# A nanobody against a putative bacterial pterin-4-alpha-carbinolamine dehydratase

The surface this nanobody covers is mainly one helix of a putative bacterial pterin-4-alpha-carbinolamine dehydratase, together with the loop that follows it. All structures and outcomes here are predictions from a structural model, and none has been measured.

Target sequence: MELSEKKCISCEGAGSALADEEVEAMLMQIPGWEVSGIRIERTFRLSNFVEAMKLANQIAEIAEQENHHPDLHISWGKVRVELSTHSVGGLSENDFIVAAKINKIWDREEHEQAI

Starting nanobody: EVQLQESGGGLVQAGGSLRLSCAASGSDVSGDNMGWYRQAPGKQREVVAVILSSLRTFYVDSVKGRFTISRDNAKNTVYLQMNSLKPEDTAVYYCNVRLKAQGGIFEWGKGTLVTVSS

Predicted structure:
């Protein structure tokens, strides 16, 4: 099953953070994302501030649907998205599910994902 | 610039085996994670297997025990050994590499068709 088609689960069921090699394998499914500390992040670049706010609102809809929320850093022409799972002190599958859904929105509006 | 070339696809009867190869050129990819993906007609592309630069491997449940990913860093090549093939394995198979030094950019091969007849 594609990550973007999965549903986030309660963090109570996660138990512990993904191991480093599990994270590396999960990154193979979300182009453009990188590990930064205990988070994964991606910076999206847009033409102006209004377009940045539009993307931020689309991400907010995903986050509310999944009940799993990123940190967003919004500036003129840029949105940096950071995901982590506080309850496990690191990364869980939920972080990658939300990242994949964000990628799917981005690819539909800007470009298809590069093969 | 890294380029990927798949080979080894073809037509095989159910229960048969195939070995796919994916040769990288343009740069050494031994420090990068690589994977095999497939896209069946009318479906989205899905991960099949991943091999890390550490040589640790990961598989989707539907192929565990039947498929084996491996790499030969001296040849800059990743392989997919596919045993006990089923008609459901029919797809175009792609390899890719995640280029860590280039911000996690993916480079993809052009794909090789695998058809499994019943």
């Amino acid at each position: 099953m594609e990550l973007s088609e999965k549903k986030c689960i309660s963090c109570e069921g996660a138990g512990s953070a993904l191991a480093d090699e599990e994270v590396e394998a999960m990154l193979m499914q979300i182009p453009g994302w990188e590990v930064s500390g205990i988070r994964i992040e991606r910076t999206f670049r847009l033409s102006n501030f209004v377009e940045a706010m539009k993307l931020a609102n689309q991400i907010a809809e995903i986050a509310e649907q999944e009940n799993h929320h990123p940190d967003l850093h919004i500036s003129w022409g840029k949105v940096r998205v950071e995901l982590s799972t506080h309850s496990v002190g690191g990364l869980s599958e939920n972080d990658f599910i939300v990242a994949a859904k964000i990628n799917k929105i981005w690819d539909r509006e800007e470009h298809e994902q590069a093969i | 610039e890294v380029q990927l070339q798949e080979s080894g696809g073809g037509l095989v009867q159910a229960g048969g085996s195939l070995r796919l190869s994916c040769a990288a050129s343009g740069s050494d990819v031994s420090g990068d994670n690589m994977g095999w993906y497939r896209q069946a007609p009318g479906k989205q592309r899905e991960v099949v297997a991943v091999i890390l630069s550490s040589l640790r491997t990961f598989y989707v449940d539907s192929v565990k025990g039947r498929f084996t990913i491996s790499r030969d860093n001296a040849k800059n090549t990743v392989y997919l050994q596919m045993n006990s093939l089923k008609p459901e394995d029919t797809a175009v198979y792609y390899c890719n590499v995640r280029l860590k030094a280039q911000g996690g950019i993916f480079e993809w091969g052009k794909g090789t068709l695998v058809t499994v007849s019943s």

Numbering runs sequentially along each chain, without an antibody numbering scheme. The target helix presents acidic E21 and E24, then A25, L27, M28 and Q29, with P31 in the loop beyond. Each design edits the running best, initially the starting nanobody.

## 1. R56H

Following R56H, the target is predicted to be bound worse than by the running best. In CDR2, R56 forms a salt bridge with target E21, whereas histidine offers a hydrogen bond. Trading a positive charge for a mostly neutral ring probably suits this acidic spot poorly. The edit is dropped.

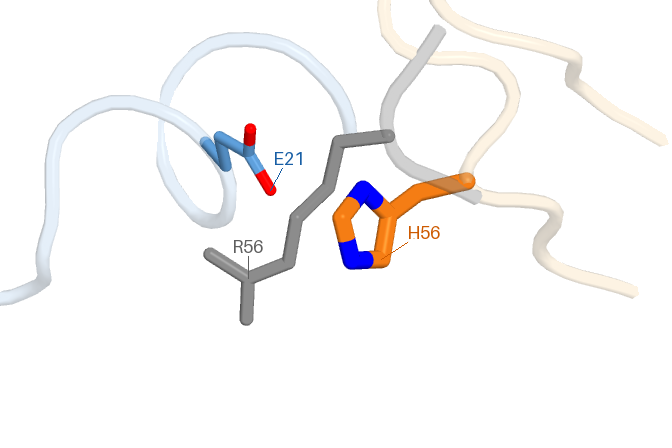
R56H beside target E21, with the old side chain gray, the new one orange and target residues blue. These views use one predicted model apiece and draw its polar contacts as dashes; the text goes by what most predictions agree on, which may be fewer bonds.

## 2. L52W and G103A

The computed verdict on L52W with G103A is strongly destabilizing for binding. L52 in CDR2 rests against target E21 and E24, while G103 in CDR3 only grazes target E34. The variant has no reliable pose. Tryptophan may crowd the helix, but the edits cannot be separated, and neither is kept.

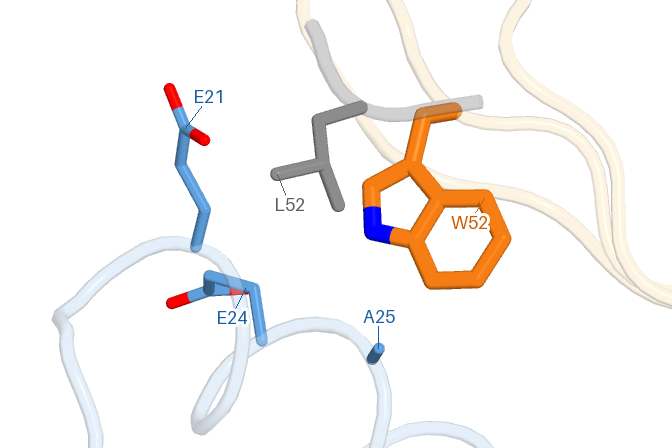
L52W with target E21, E24 and A25.

## 3. N96V

The N96V variant is predicted to bind the target better. At the base of CDR3, asparagine and valine alike only brush target M28, so direct contact does not explain the gain. Valine favors strand structure and may subtly reseat the binder. Binder N33 gains contact with target M28, L52 with target A25, and Q44 hydrogen-bonds to the backbone of target K104, while V50, R56 and F58 lose some packing. This becomes the running best.

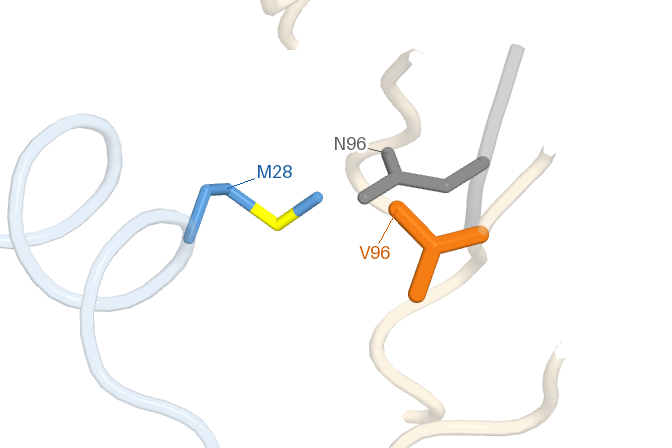
N96V near target M28.

## 4. N33S and F106H

With N33S and F106H, the modelled complex holds less tightly than the running best. In CDR1, serine preserves asparagine's hydrogen bond to target E24 and contact with M28. In CDR3, F106 lies against target M28 and P31; histidine keeps P31 but exchanges M28 for a hydrogen bond to the target L27 backbone. Lost nonpolar contact may be the cost, despite a new salt bridge from binder K100 to target E24. Both edits are dropped.

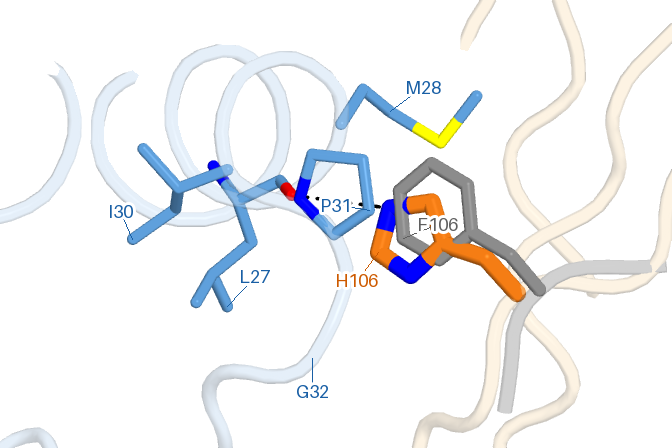
F106H with target L27, M28 and P31.

## 5. G35Y and F106K

For G35Y with F106K, the predicted binding outlook is strongly negative. Binder G35 sits at the edge of target M28, and F106 covers M28 and P31. The variant adopts another pose, with Y35 hydrogen-bonded to target E24 and K106 forming a salt bridge with target E34. Added bulk or the lost ring could each displace the binder. Neither edit stays.

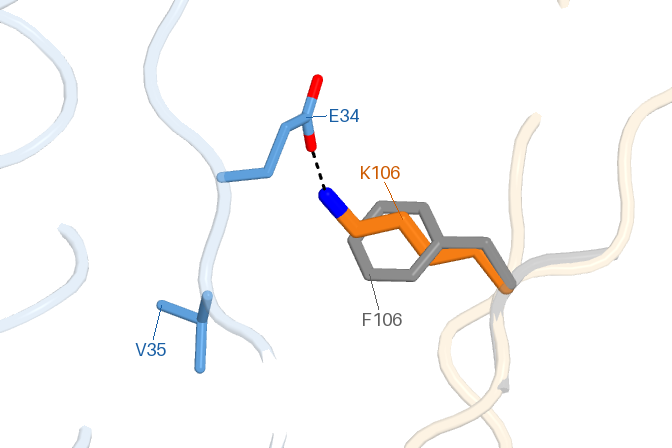
F106K near target E34 and V35, with the old binder laid onto the new pose.

## 6. V96N and F106H

Together, V96N and F106H probably impair binding severely in the model. Position 96 still just reaches target M28, and H106 touches target M28 and P31 as phenylalanine does, so the contacts leave the loss unexplained. The pair reverses the earlier beneficial edit while making position 106 more polar, and is discarded.

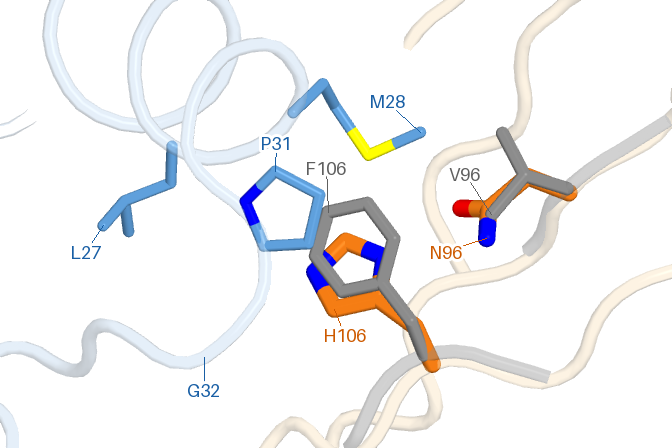
F106H and V96N with target L27, M28 and P31.

## 7. F106H

Following F106H alone, predicted binding is far worse than for the running best. Histidine retains target P31 and hydrogen-bonds to the backbone of target L27 and M28, but loses phenylalanine's packing against M28. This patch appears to prefer a nonpolar ring to added hydrogen bonds. The contacts do not settle why design 4 suffers less. F106 stays.

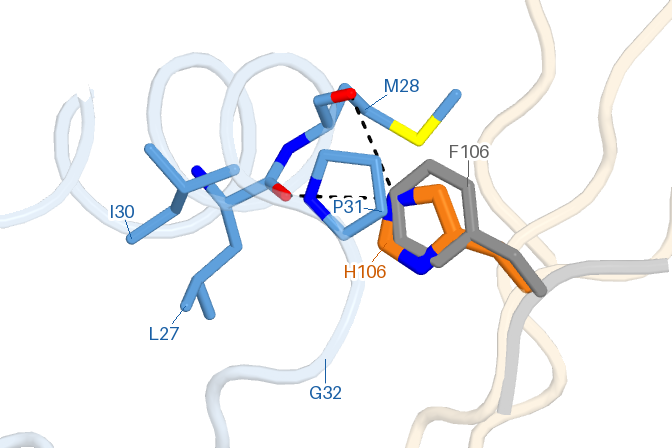
F106H beside target L27, M28 and P31.

## 8. L52Y

L52Y is computed to be strongly destabilizing for binding. Leucine spans target E21, E24 and A25, whereas tyrosine keeps only A25, and binder S54 loses its hydrogen bond to target E21. A large, rigid ring seems to fit badly here and disturb its neighbor. L52 is retained.

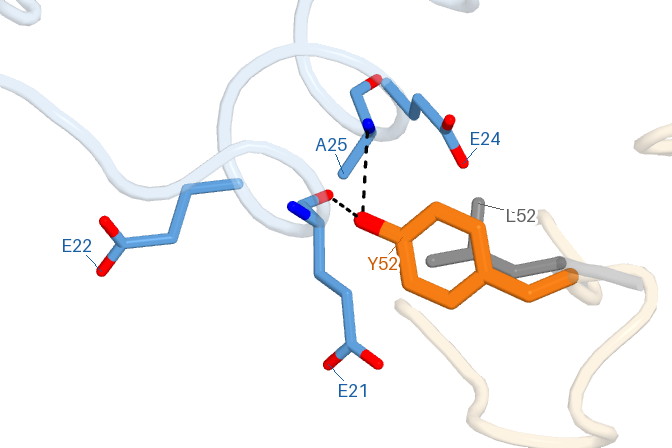
L52Y with target E21, E24 and A25.

## 9. N33D and F106H

The variant with N33D and F106H is expected to bind the target far worse. Aspartate replaces the hydrogen bond to target E24 with a close, probably repulsive, negative charge. H106 again trades target M28 packing for a bond to the L27 backbone. Since F106H alone is already very costly, aspartate's share is unknown. Both edits are dropped.

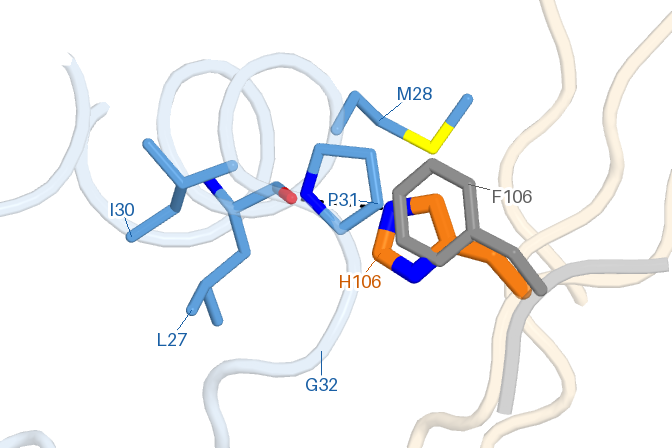
F106H near target L27, M28 and P31.

## 10. L52W and R98I

The complex carrying L52W and R98I is predicted to hold far less tightly than the running best. Beforehand, L52 lies along target E21, E24 and A25, and R98 in CDR3 against target L27 and M28. Afterward, no dependable pose emerges. Every aromatic tried at 52 accompanies a large loss, which suggests crowding, though R98I may contribute. Neither is kept.

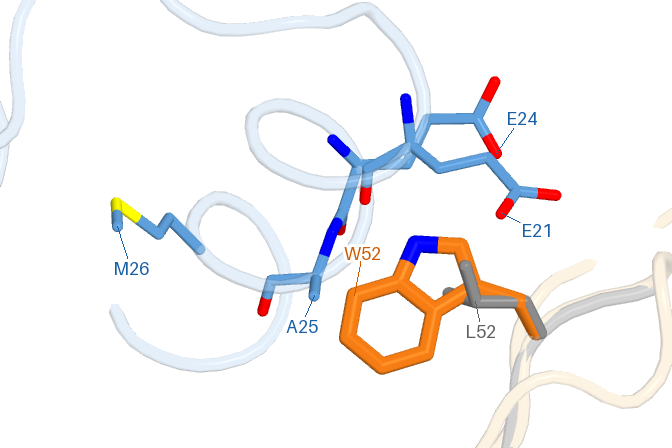
L52W near target E21, E24 and A25, with the variant laid onto the earlier design's pose.

## 11. R98L and F106M

The computed binding outlook for R98L with F106M is strongly negative. Leucine still meets target L27 and M28, and methionine still meets target M28 and P31. Binder Y37 even gains target P31, and K100 pairs with target E24. These contacts do not explain the loss; arginine's reach or phenylalanine's flat shape may matter. The pair is set aside.

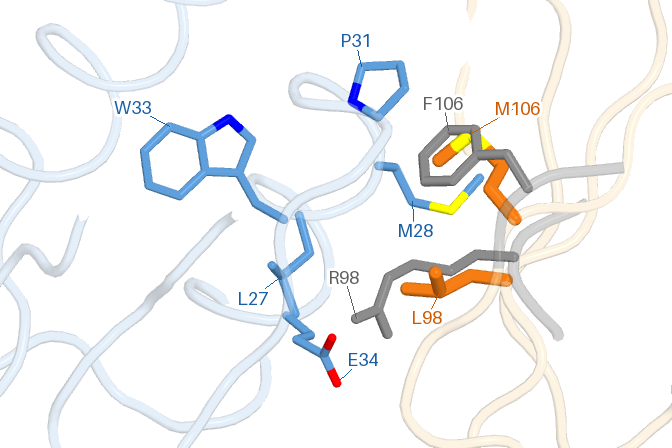
R98L and F106M with target L27, M28 and P31.

## 12. V50Y and F58Y

V50Y with F58Y probably improves binding, according to the model. In CDR2, V50 touches only target M28. Tyrosine extends across target A25, M28 and Q29, hydrogen-bonding to Q29 and the A25 backbone. Position 58 rests against target A25 with either ring. Elsewhere, binder Y37 gains target P31 and K100 forms a salt bridge with target E24, which L52 stops touching. The contacts point to Y50, though neither edit is tested alone. Both enter the running best.

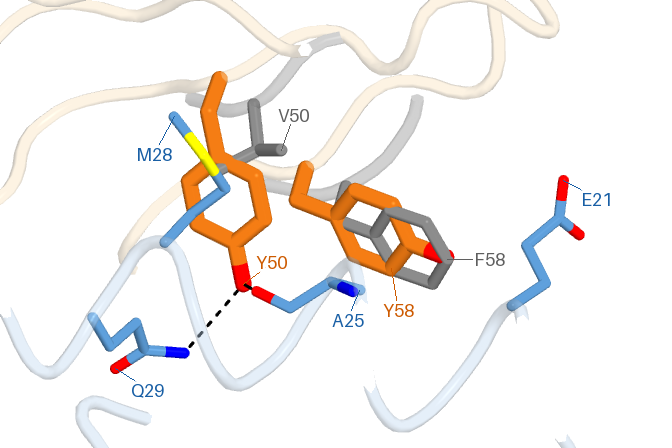
V50Y and F58Y with target A25, M28 and Q29.

## 13. R56K

Following R56K, the target is expected to be bound about as well as by the running best. Lysine gives up arginine's packing against target E21 but preserves the salt bridge. Alongside R56H, this suggests that charge is what matters here. R56 stays.

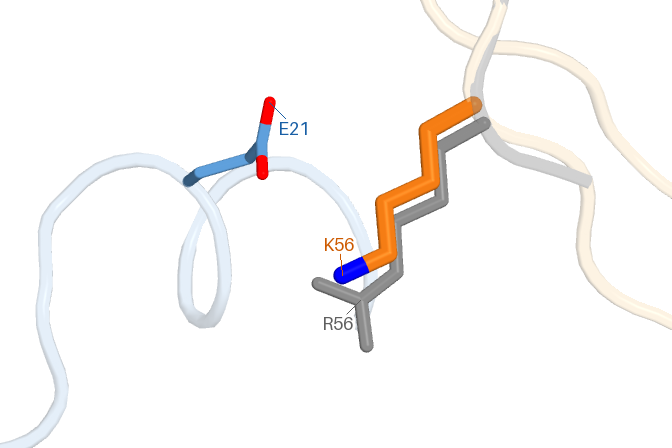
R56K beside target E21.

## 14. K100N and G103K

The computed verdict on K100N with G103K is roughly neutral for binding. Asparagine loses the salt bridge to target E24 and finds no stable partner, while K103, like glycine, only skims target E34. Binder R98 regains a hydrogen bond to the target W33 backbone, and V47 loses target Q29. The salt bridge may be dispensable, or its loss offset. The running best is unchanged.

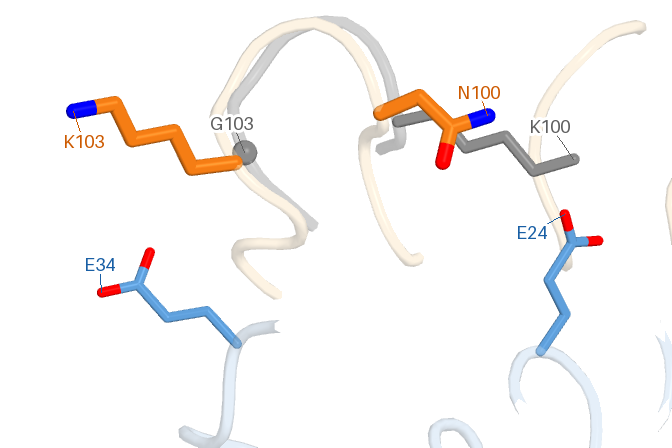
K100N and G103K with target E24 and E34.

## 15. K100L and F106P

The variant with K100L and F106P is predicted to bind the target far worse. The edits remove the lysine paired with target E24 and the ring covering target M28 and P31, and no trustworthy pose results. Given design 14, proline is the likelier cause and may also distort CDR3. Both edits are dropped.

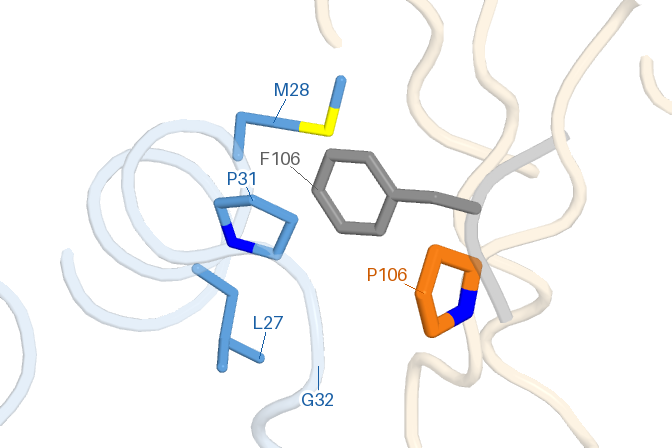
F106P with target L27, M28 and P31.

## 16. N33Q and Y50F

With N33Q and Y50F, the modelled complex holds far less tightly than the running best. Glutamine touches target E24 and M28 but loses asparagine's hydrogen bond to E24. Phenylalanine covers target A25, M28 and Q29 but lacks tyrosine's hydrogen-bonding hydroxyl. Packing alone appears insufficient, although the loss cannot be divided between the edits. Neither is kept.

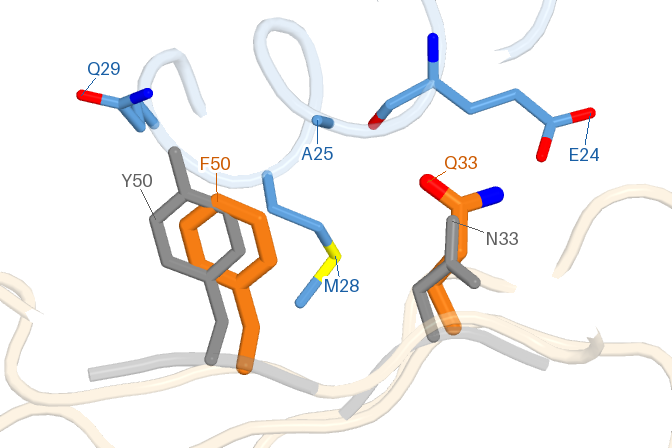
Y50F and N33Q with target E24, A25, M28 and Q29.

## The best design

Design 12, carrying V50Y, F58Y and N96V, is the best overall. It is predicted to bind far better than the starting nanobody, with a confidently modelled interface.

Final sequence: EVQLQESGGGLVQAGGSLRLSCAASGSDVSGDNMGWYRQAPGKQREVVAYILSSLRTYYVDSVKGRFTISRDNAKNTVYLQMNSLKPEDTAVYYCVVRLKAQGGIFEWGKGTLVTVSS

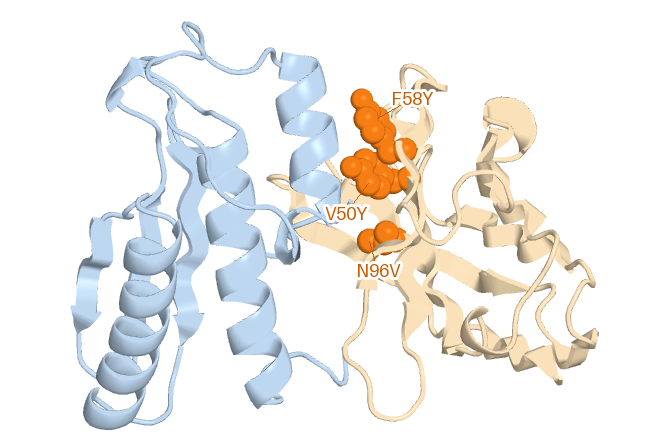
The whole final complex, with the target pale blue, the binder pale orange and side chains that differ from the start as orange spheres.

## What this target wants

The predictions favor nonpolar cover over target M28 and P31, above all from binder F106, supported by Y37, R98 and W108. Every design replacing F106 fares worse, even when it adds hydrogen bonds. They also favor tyrosine at binder 50, which packs along the helix and hydrogen-bonds to target A25 and Q29, here accompanied by Y58. Valine at binder 96 helps, apparently indirectly.

At the acidic end of the helix, the predictions favor arginine or lysine at binder 56 for target E21, and leucine at 52, leaving S54 able to bond to E21. A short, neutral hydrogen-bond donor at binder 33 appears to suit target E24, while binder 100 and 103 seem more tolerant. The clearest things to avoid are large rings at 52 and histidine at 56 or 106. On evidence from paired edits only, the predictions also disfavor an acid at 33, bulk at 35, replacing R98 and removing the Y50 hydroxyl.